Designing a minibinder for an alphaproteobacterial DNA polymerase

A phenylalanine on a target loop, touched by several binder side chains at once, is the landmark of this site on a DNA-directed DNA polymerase from Alphaproteobacteria. All structures and binding effects here are computed estimates that await experimental confirmation.

Target sequence: MWRGTGPAPLIFRRLPPLTAPHELDQFVVVDLETTGFSPRTCQIIEVGALRVDLVTGEQASFSSFVRCDAPLPFHISRLTGISSDMLSEAPETHHVIAGLADFIRGLPIVAYNAGFDMSFLRSAAPEVFETHSVVCALQAARRYLKLPDYKLGTVARHFGVEQLHAHRALDDCRTTLSIFEGIRAISGRARG

Starting binder, 88 residues: DEYKEKYPDYDWDIKADPETNTGFVNINGDVPDDDLALELALVAAAVVAERENKRVKAVIVDVKPAPGPDGKEIIVEVNVIIDLEPLQ

In silico complex, binder last:
């Protein structure tokens, strides 16, 4: 039950429609580590991305910490293994996000729970990230699989995929890619 | 919880962080229109605020449309970004 003393500000946004997973042969998997859940009050601290061409087999990777001069919340440092010292030496947010945008090149973006990652990217560079096609691997997993839960590790295990260092951006991208490839195969069979 | 009984056709993933006073709720299912999506989002915000014993400061609601059974647009995902504040 709502318990506020007055109306809270609310923003309602309509995102672009979903693209079917099996239709994507070229895309970028993105994963972010952040200090919390809201881009209004929290920031990105690590970016990972994998650019993938399934036709040629070509892959490339992008990885960067993001400068954060404020102390990290204890639970974030423990969860990720990222220290404040690592972040104080990192490039500034706008530099990292510009590099990520150049790496993505307008390709479709794939992420696990993509609404989360995209909320931070659109806050950081709205003109850049408003126009990409976005596919959420979590939503796709829920659509095409029946599992007890849809945590990244649970879905990875369903496809026989080893989860590497959880909560590190590039390693989570690799796990997400493997899951997405599995879902693509299922999605193509359902259509055809 | 009462929200699962009232809205049994939806999958809810509810996250909150007491150190940053933030929450994120991902809701999946076939949502016929924006009015229901907003209703679900407000329930999500209320649930997070109650669990954290805090007040909602701001809410962002992102909806993801898709073609429905007869090509009519529906919503298939609702993401709710929640800023909280202490009750004071």
């Amino acid at each position: 039950m709502w318990r506020g003393t007055g109306p809270a500000p609310l923003i309602f946004r309509r995102l672009p429609p979903l693209t079917a997973p099996h239709e994507l042969d070229q895309f970028v998997v993105v994963d972010l580590e952040t200090t919390g859940f809201s881009p209004r009050t929290c920031q990105i601290i690590e970016v990972g991305a994998l650019r993938v061409d399934l036709v040629t087999g070509e892959q490339a990777s992008f990885s960067s910490f993001v400068r954060c001069d404020a102390p990290l919340p204890f639970h974030i440092s423990r969860l990720t293994g990222i220290s404040s010292d690592m972040l104080s030496e990192a490039p500034e947010t706008h530099h990292v996000i510009a590099g990520l945008a150049d790496f993505i090149r307008g390709l479709p973006i794939v992420a696990y729970n993509a609404g989360f990652d995209m909320s931070f990217l659109r806050s950081a560079a709205p003109e850049v990230f408003e126009t990409h096609s976005v596919v959420c691997a979590l939503q796709a997993a829920r659509r095409y699989l029946k599992l007890p839960d849809y945590k990244l590790g649970t879905v990875a295990r369903h496809f026989g995929v080893e989860q590497l260092h959880a909560h590190r951006a590039l390693d989570d991208c690799r796990t997400t890619l493997s899951i997405f490839e599995g879902i693509r195969a299922i999605s193509g069979r359902a259509r055809g | 919880d009462e929200y699962k009984e009232k809205y049994p056709d939806y999958d809810w993933d509810i996250k909150a962080d007491p150190e940053t006073n933030t929450g994120f709720v991902n809701i999946n299912g076939d949502v016929p229109d924006d009015d229901l999506a907003l209703e679900l989002a407000l329930v999500a915000a209320a649930v997070v605020a109650e669990r954290e014993n805090k007040r909602v400061k701001a809410v962002i609601v992102d909806v993801k449309p898709a073609p429905g059974p007869d090509g009519k647009e529906i919503i298939v995902e609702v993401n709710v970004i929640i800023d909280l504040e202490p009750l004071q």

That phenylalanine, F37, meets the binder's first two strands, while the binder's third strand pairs with the target backbone from P9 to L15. Below, target residues carry a letter and number, and binder residues go by position.

Trial 1. What comes of D to I at position 17 and T to F at position 22? The aspartate touches F37 and hydrogen-bonds to H75; the threonine bonds to the F37 backbone and rests against S38 and C42.

Prediction: The pair is predicted to be very harmful and is dropped. No reliable bound structure emerges. Lost hydrogen bonds or crowding of the target loop could be responsible.

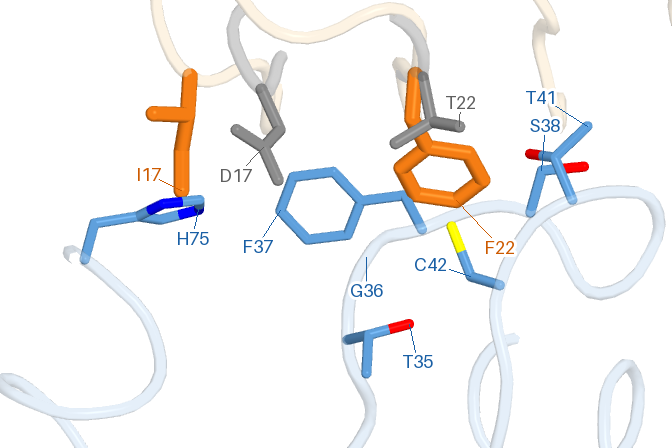
D to I at position 17 and T to F at position 22 are overlaid on the earlier pose near F37 and H75, with old side chains gray, new ones orange and target residues blue. Each close-up shows one of several predicted models, with close polar atoms joined by dashes; the text counts only contacts that most of the models share.

Trial 2. How about N to Q at position 26 and E to D at position 73? The second-strand asparagine hydrogen-bonds to R142, and the fourth-strand glutamate forms a salt bridge with R14.

Prediction: This is predicted to be beneficial and becomes the best design so far. The longer glutamine reaches N113 and L138, while the shorter aspartate loses R14. Binder positions 11 and 13 now engage R142, so the gains may outweigh the lost bridge.

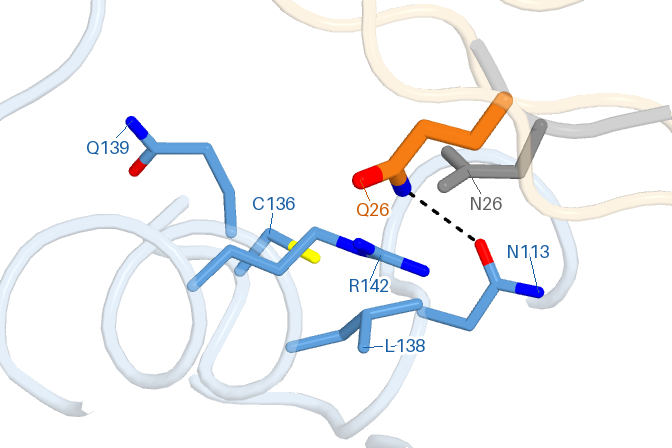
N to Q at position 26 is shown with N113, L138 and R142.

Trial 3. What follows from K to Y at position 15 and P to F at position 65? The first-strand lysine lies against F37, the third-strand proline against R14 and P17.

Prediction: The change is predicted to be deleterious and is discarded. Tyrosine keeps F37, and phenylalanine gains a backbone bond to L18 but leaves P17. Position 76 loses L18, suggesting disturbed packing nearby.

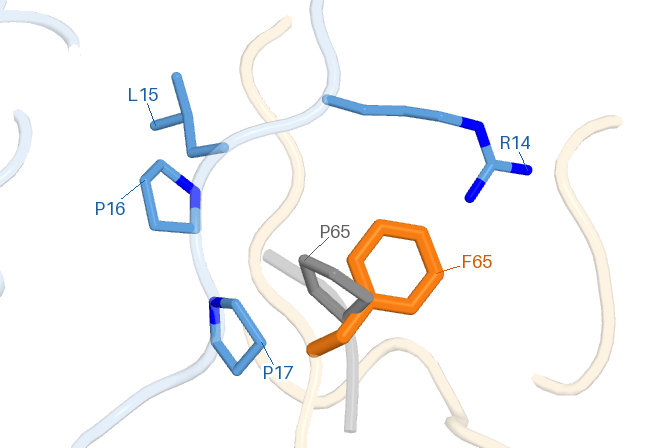
P to F at position 65 appears beside R14 and P17.

Trial 4. What about F to L at position 24 and V to R at position 63? The ring sits among F37, N113, G115 and F116; the valine, in the paired strand, touches F12 and R14.

Prediction: Together they are predicted to be severely harmful, and neither is kept. The binder can no longer be placed with confidence. Leucine may underfill the aromatic patch, and arginine may repel R14.

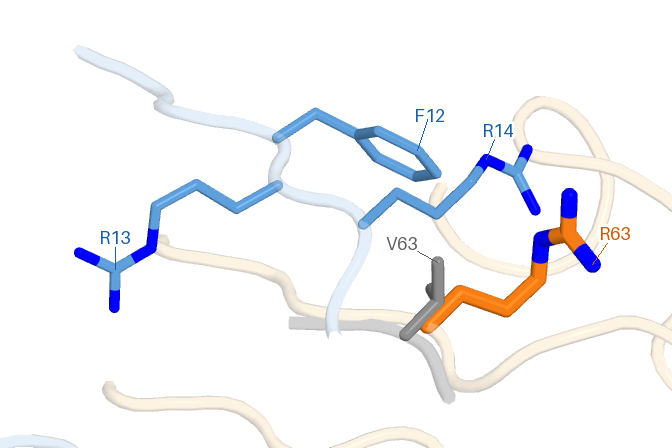
V to R at position 63 is overlaid on the earlier pose by F12 and R14.

Trial 5. How do D to E at position 62 and K to E at position 64 fare? Both third-strand residues touch L15; the aspartate also bridges to R13, and the lysine meets L18.

Prediction: This combination is predicted to be harmful and is set aside. Position 62 keeps its bridge and adds S119, while position 64 turns to Q139. Both leave the target leucines, which may cost hydrophobic packing.

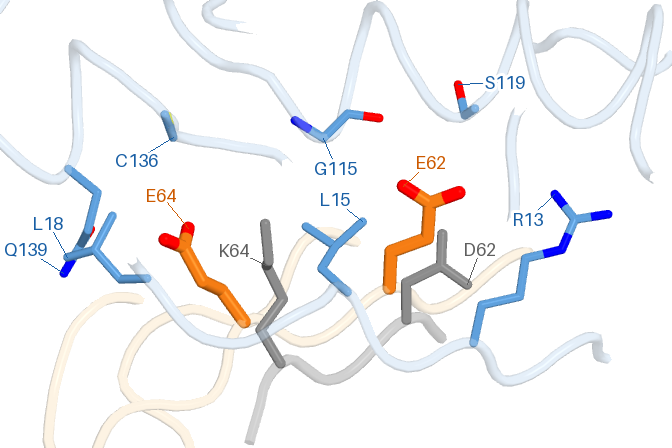
D to E at position 62 and K to E at position 64 are drawn with R13, L15 and Q139.

Trial 6. What if K to E at position 64 comes with I to F at position 81? The lysine lies on L15 and L18, the fourth-strand isoleucine on S38 and S119.

Prediction: The pairing is predicted to be helpful, and both substitutions carry forward. Glutamate retains L15, and phenylalanine contacts P39, F116 and S119. The larger ring plausibly fills this patch better, though its effect is not isolated.

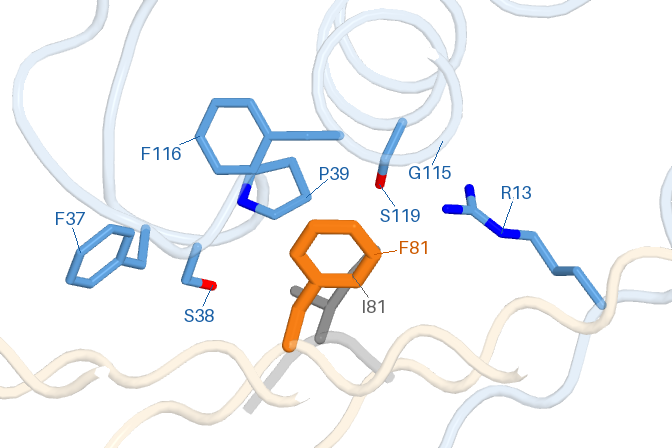
I to F at position 81 is seen among P39, F116 and S119.

Trial 7. What happens with D to S at position 11, E to D at position 19 and V to E at position 61? The original residues respectively bridge to R142, contact the P73 to H75 stretch, and lie against L10 and F12.

Prediction: The set is predicted to be strongly deleterious and is rejected. Serine loses R142, and position 19 keeps only H75. The new glutamate bridges to R13, and its backbone bonds shift from I11 and R13 to F12 and R14. A charge on this hydrophobic face probably pushes the strand out of register.

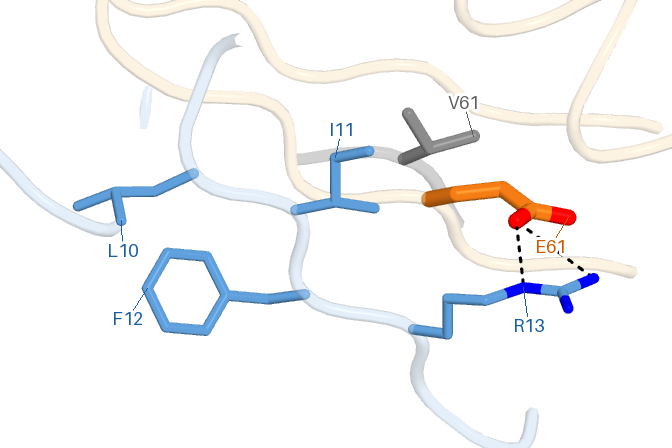
V to E at position 61 is shown with L10, F12 and R13.

Trial 8. What do E to F at position 64 and E to A at position 77 bring? The first glutamate touches L15; the second only grazes Q139.

Prediction: They are predicted to be neutral, so the best design so far stands. Phenylalanine spreads over L15, L18 and G115, and alanine stays marginal. Packing lost at positions 62 and 65 may offset the gain.

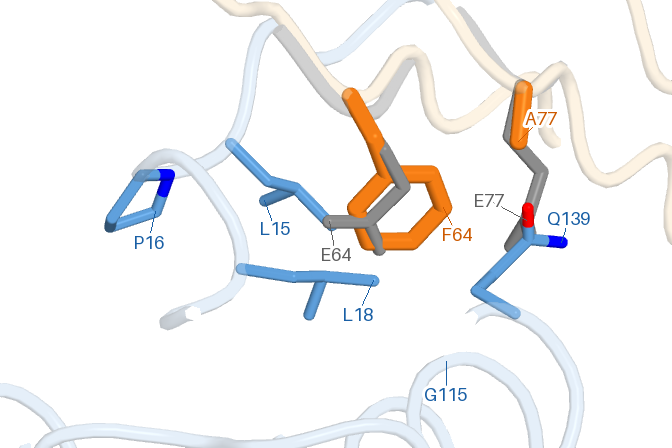
E to F at position 64 and E to A at position 77 appear with L15, L18 and Q139.

Trial 9. How about D to L at position 17 and F to L at position 81? The aspartate contacts F37 and bonds to H75; the ring meets P39, F116 and S119.

Prediction: These leucines are predicted to be highly deleterious and are dropped. No dependable complex results. As in trial 1, position 17 loses its polar side chain, hinting that the H75 bond matters, though each trial includes another substitution.

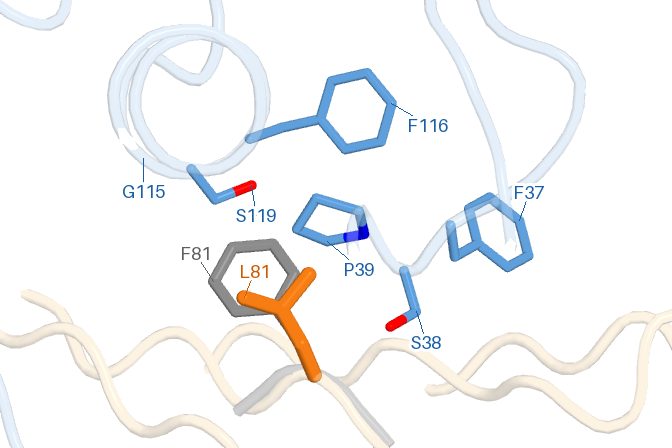
F to L at position 81 is overlaid on the earlier pose near P39 and F116.

Trial 10. What results from G to A at position 23, A to V at position 45 and E to N at position 77? The glycine and glutamate just brush F37 and Q139 respectively, and the helical alanine has no lasting target contact.

Prediction: The trio is predicted to be beneficial and becomes the best design so far. All three remain peripheral, while position 64 gains a bond to the G115 backbone and position 76 meets Q139. The substituted residues' own contacts do not explain the improvement.

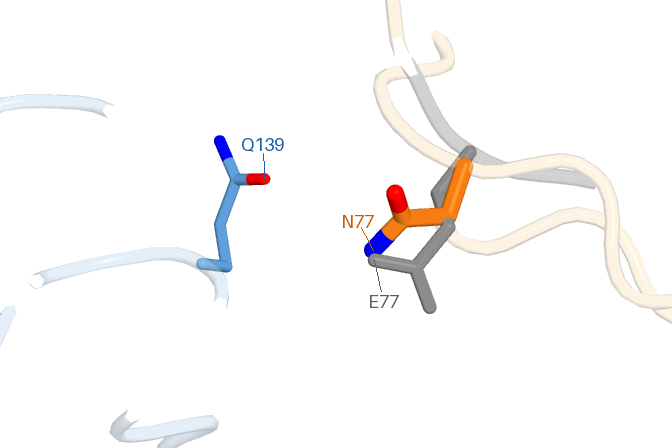
E to N at position 77 is drawn beside Q139.

Trial 11. What about F to Y at position 24 and L to M at position 42? The ring rests on F37 and F116; the helical leucine hardly reaches L10.

Prediction: The pair is predicted to be harmless but is not adopted. Tyrosine keeps both aromatic partners and bonds to N113, while methionine stays marginal. The new bond may merely repay the cost of removing water from the hydroxyl.

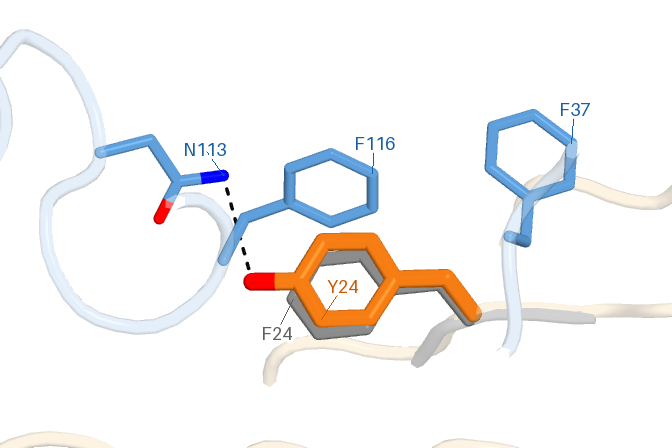
F to Y at position 24 is seen with F37, N113 and F116.

Trial 12. How do P to Y at position 67 and D to N at position 83 fare? The proline skims L18; the fourth-strand aspartate bonds to S38 and T41 and bridges to R40.

Prediction: The effect is predicted to be neutral, and neither is retained. Tyrosine meets P17. Asparagine keeps the hydrogen bonds without the salt bridge, suggesting that the charge is dispensable or compensated elsewhere.

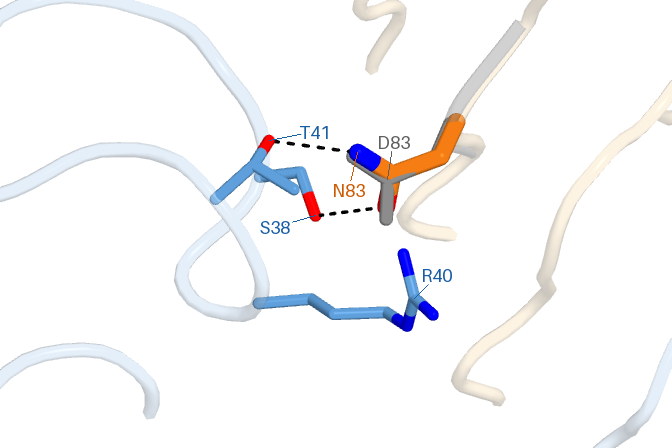
D to N at position 83 appears with S38, R40 and T41.

Trial 13. What if F to Y at position 24 accompanies E to K at position 64? The ring contacts F37 and F116; the glutamate touches L18 and bonds to the G115 backbone.

Prediction: This variant is predicted to be very harmful and is discarded. Tyrosine behaves as in trial 11, which points toward the lysine, now on L15 and L18 without the G115 bond. Since phenylalanine is tolerated here in trial 8, positive charge near an arginine-rich surface may be the trouble.

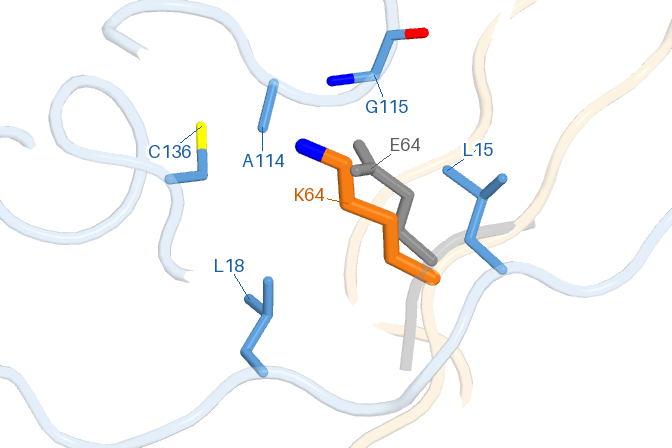
E to K at position 64 is shown near L15, L18 and G115.

Trial 14. What comes of E to Q at position 19, Q to K at position 26 and V to I at position 61? The glutamate contacts P73 through H75, the glutamine bonds to N113, and the valine touches L10 and F12.

Prediction: The set is predicted to be harmless, leaving the best design so far unchanged. Glutamine keeps H75, lysine bonds to N113, and isoleucine preserves the packing and strand pairing. Each apparently does enough of its predecessor's job.

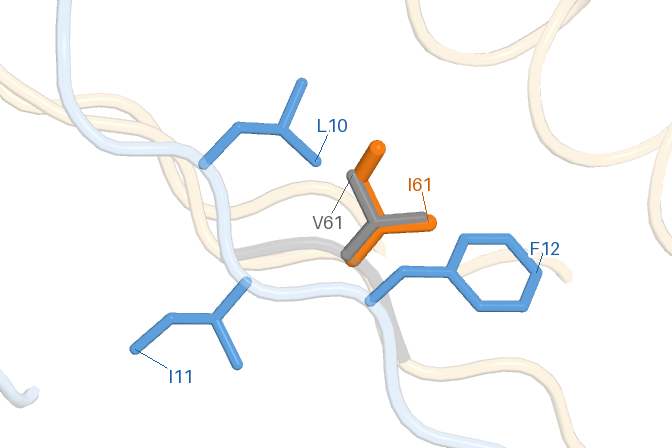
V to I at position 61 is drawn with L10, I11 and F12.

Trial 15. What happens with E to G at position 19 and N to Q at position 79? The loop glutamate touches P73 and bonds to F74 and H75; the fourth-strand asparagine scarcely meets G115.

Prediction: The exchange is predicted to be neutral and is not carried forward. Glycine lets go of the target, while glutamine lies on G115 and bonds to N113 and the F116 backbone. Loss and gain may cancel.

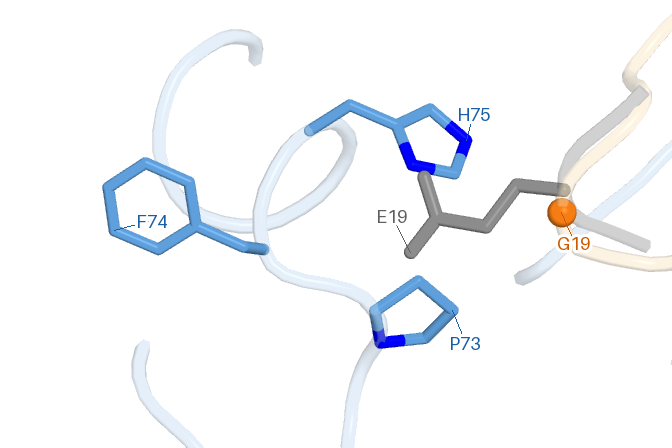
E to G at position 19 appears beside P73, F74 and H75.

The overall best design comes from trial 10, includes the substitutions of trials 2 and 6, and is predicted to be far better than the start.

Final sequence: DEYKEKYPDYDWDIKADPETNTAFVQINGDVPDDDLALELALVAVAVVAERENKRVKAVIVDVEPAPGPDGKDIIVNVNVFIDLEPLQ

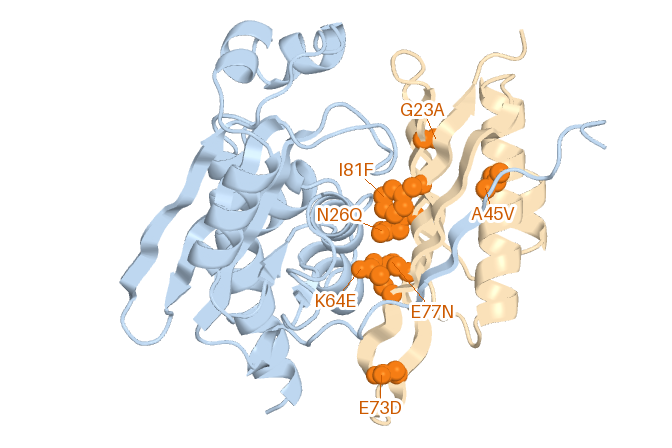
The final complex shows the target in pale blue and the binder in pale orange, with substituted side chains as orange spheres.

What does this target want from a binder? The predictions favor a strand paired with P9 through L15, with compact hydrophobic side chains at positions 59, 61 and 63 over L10 and F12, and aspartate at position 62 facing R13. They favor aromatic rings at positions 24 and 81 around F37, P39 and F116. Hydrogen-bonding side chains suit positions 17, 22, 26 and 83, opposite H75, the F37 backbone, N113 and S38 respectively.

They disfavor charges at positions 61 and 63, a return to lysine at position 64, hydrophobic replacements at positions 17 and 22, and leucine in place of either ring. Because every substitution comes with others, these preferences remain inferences.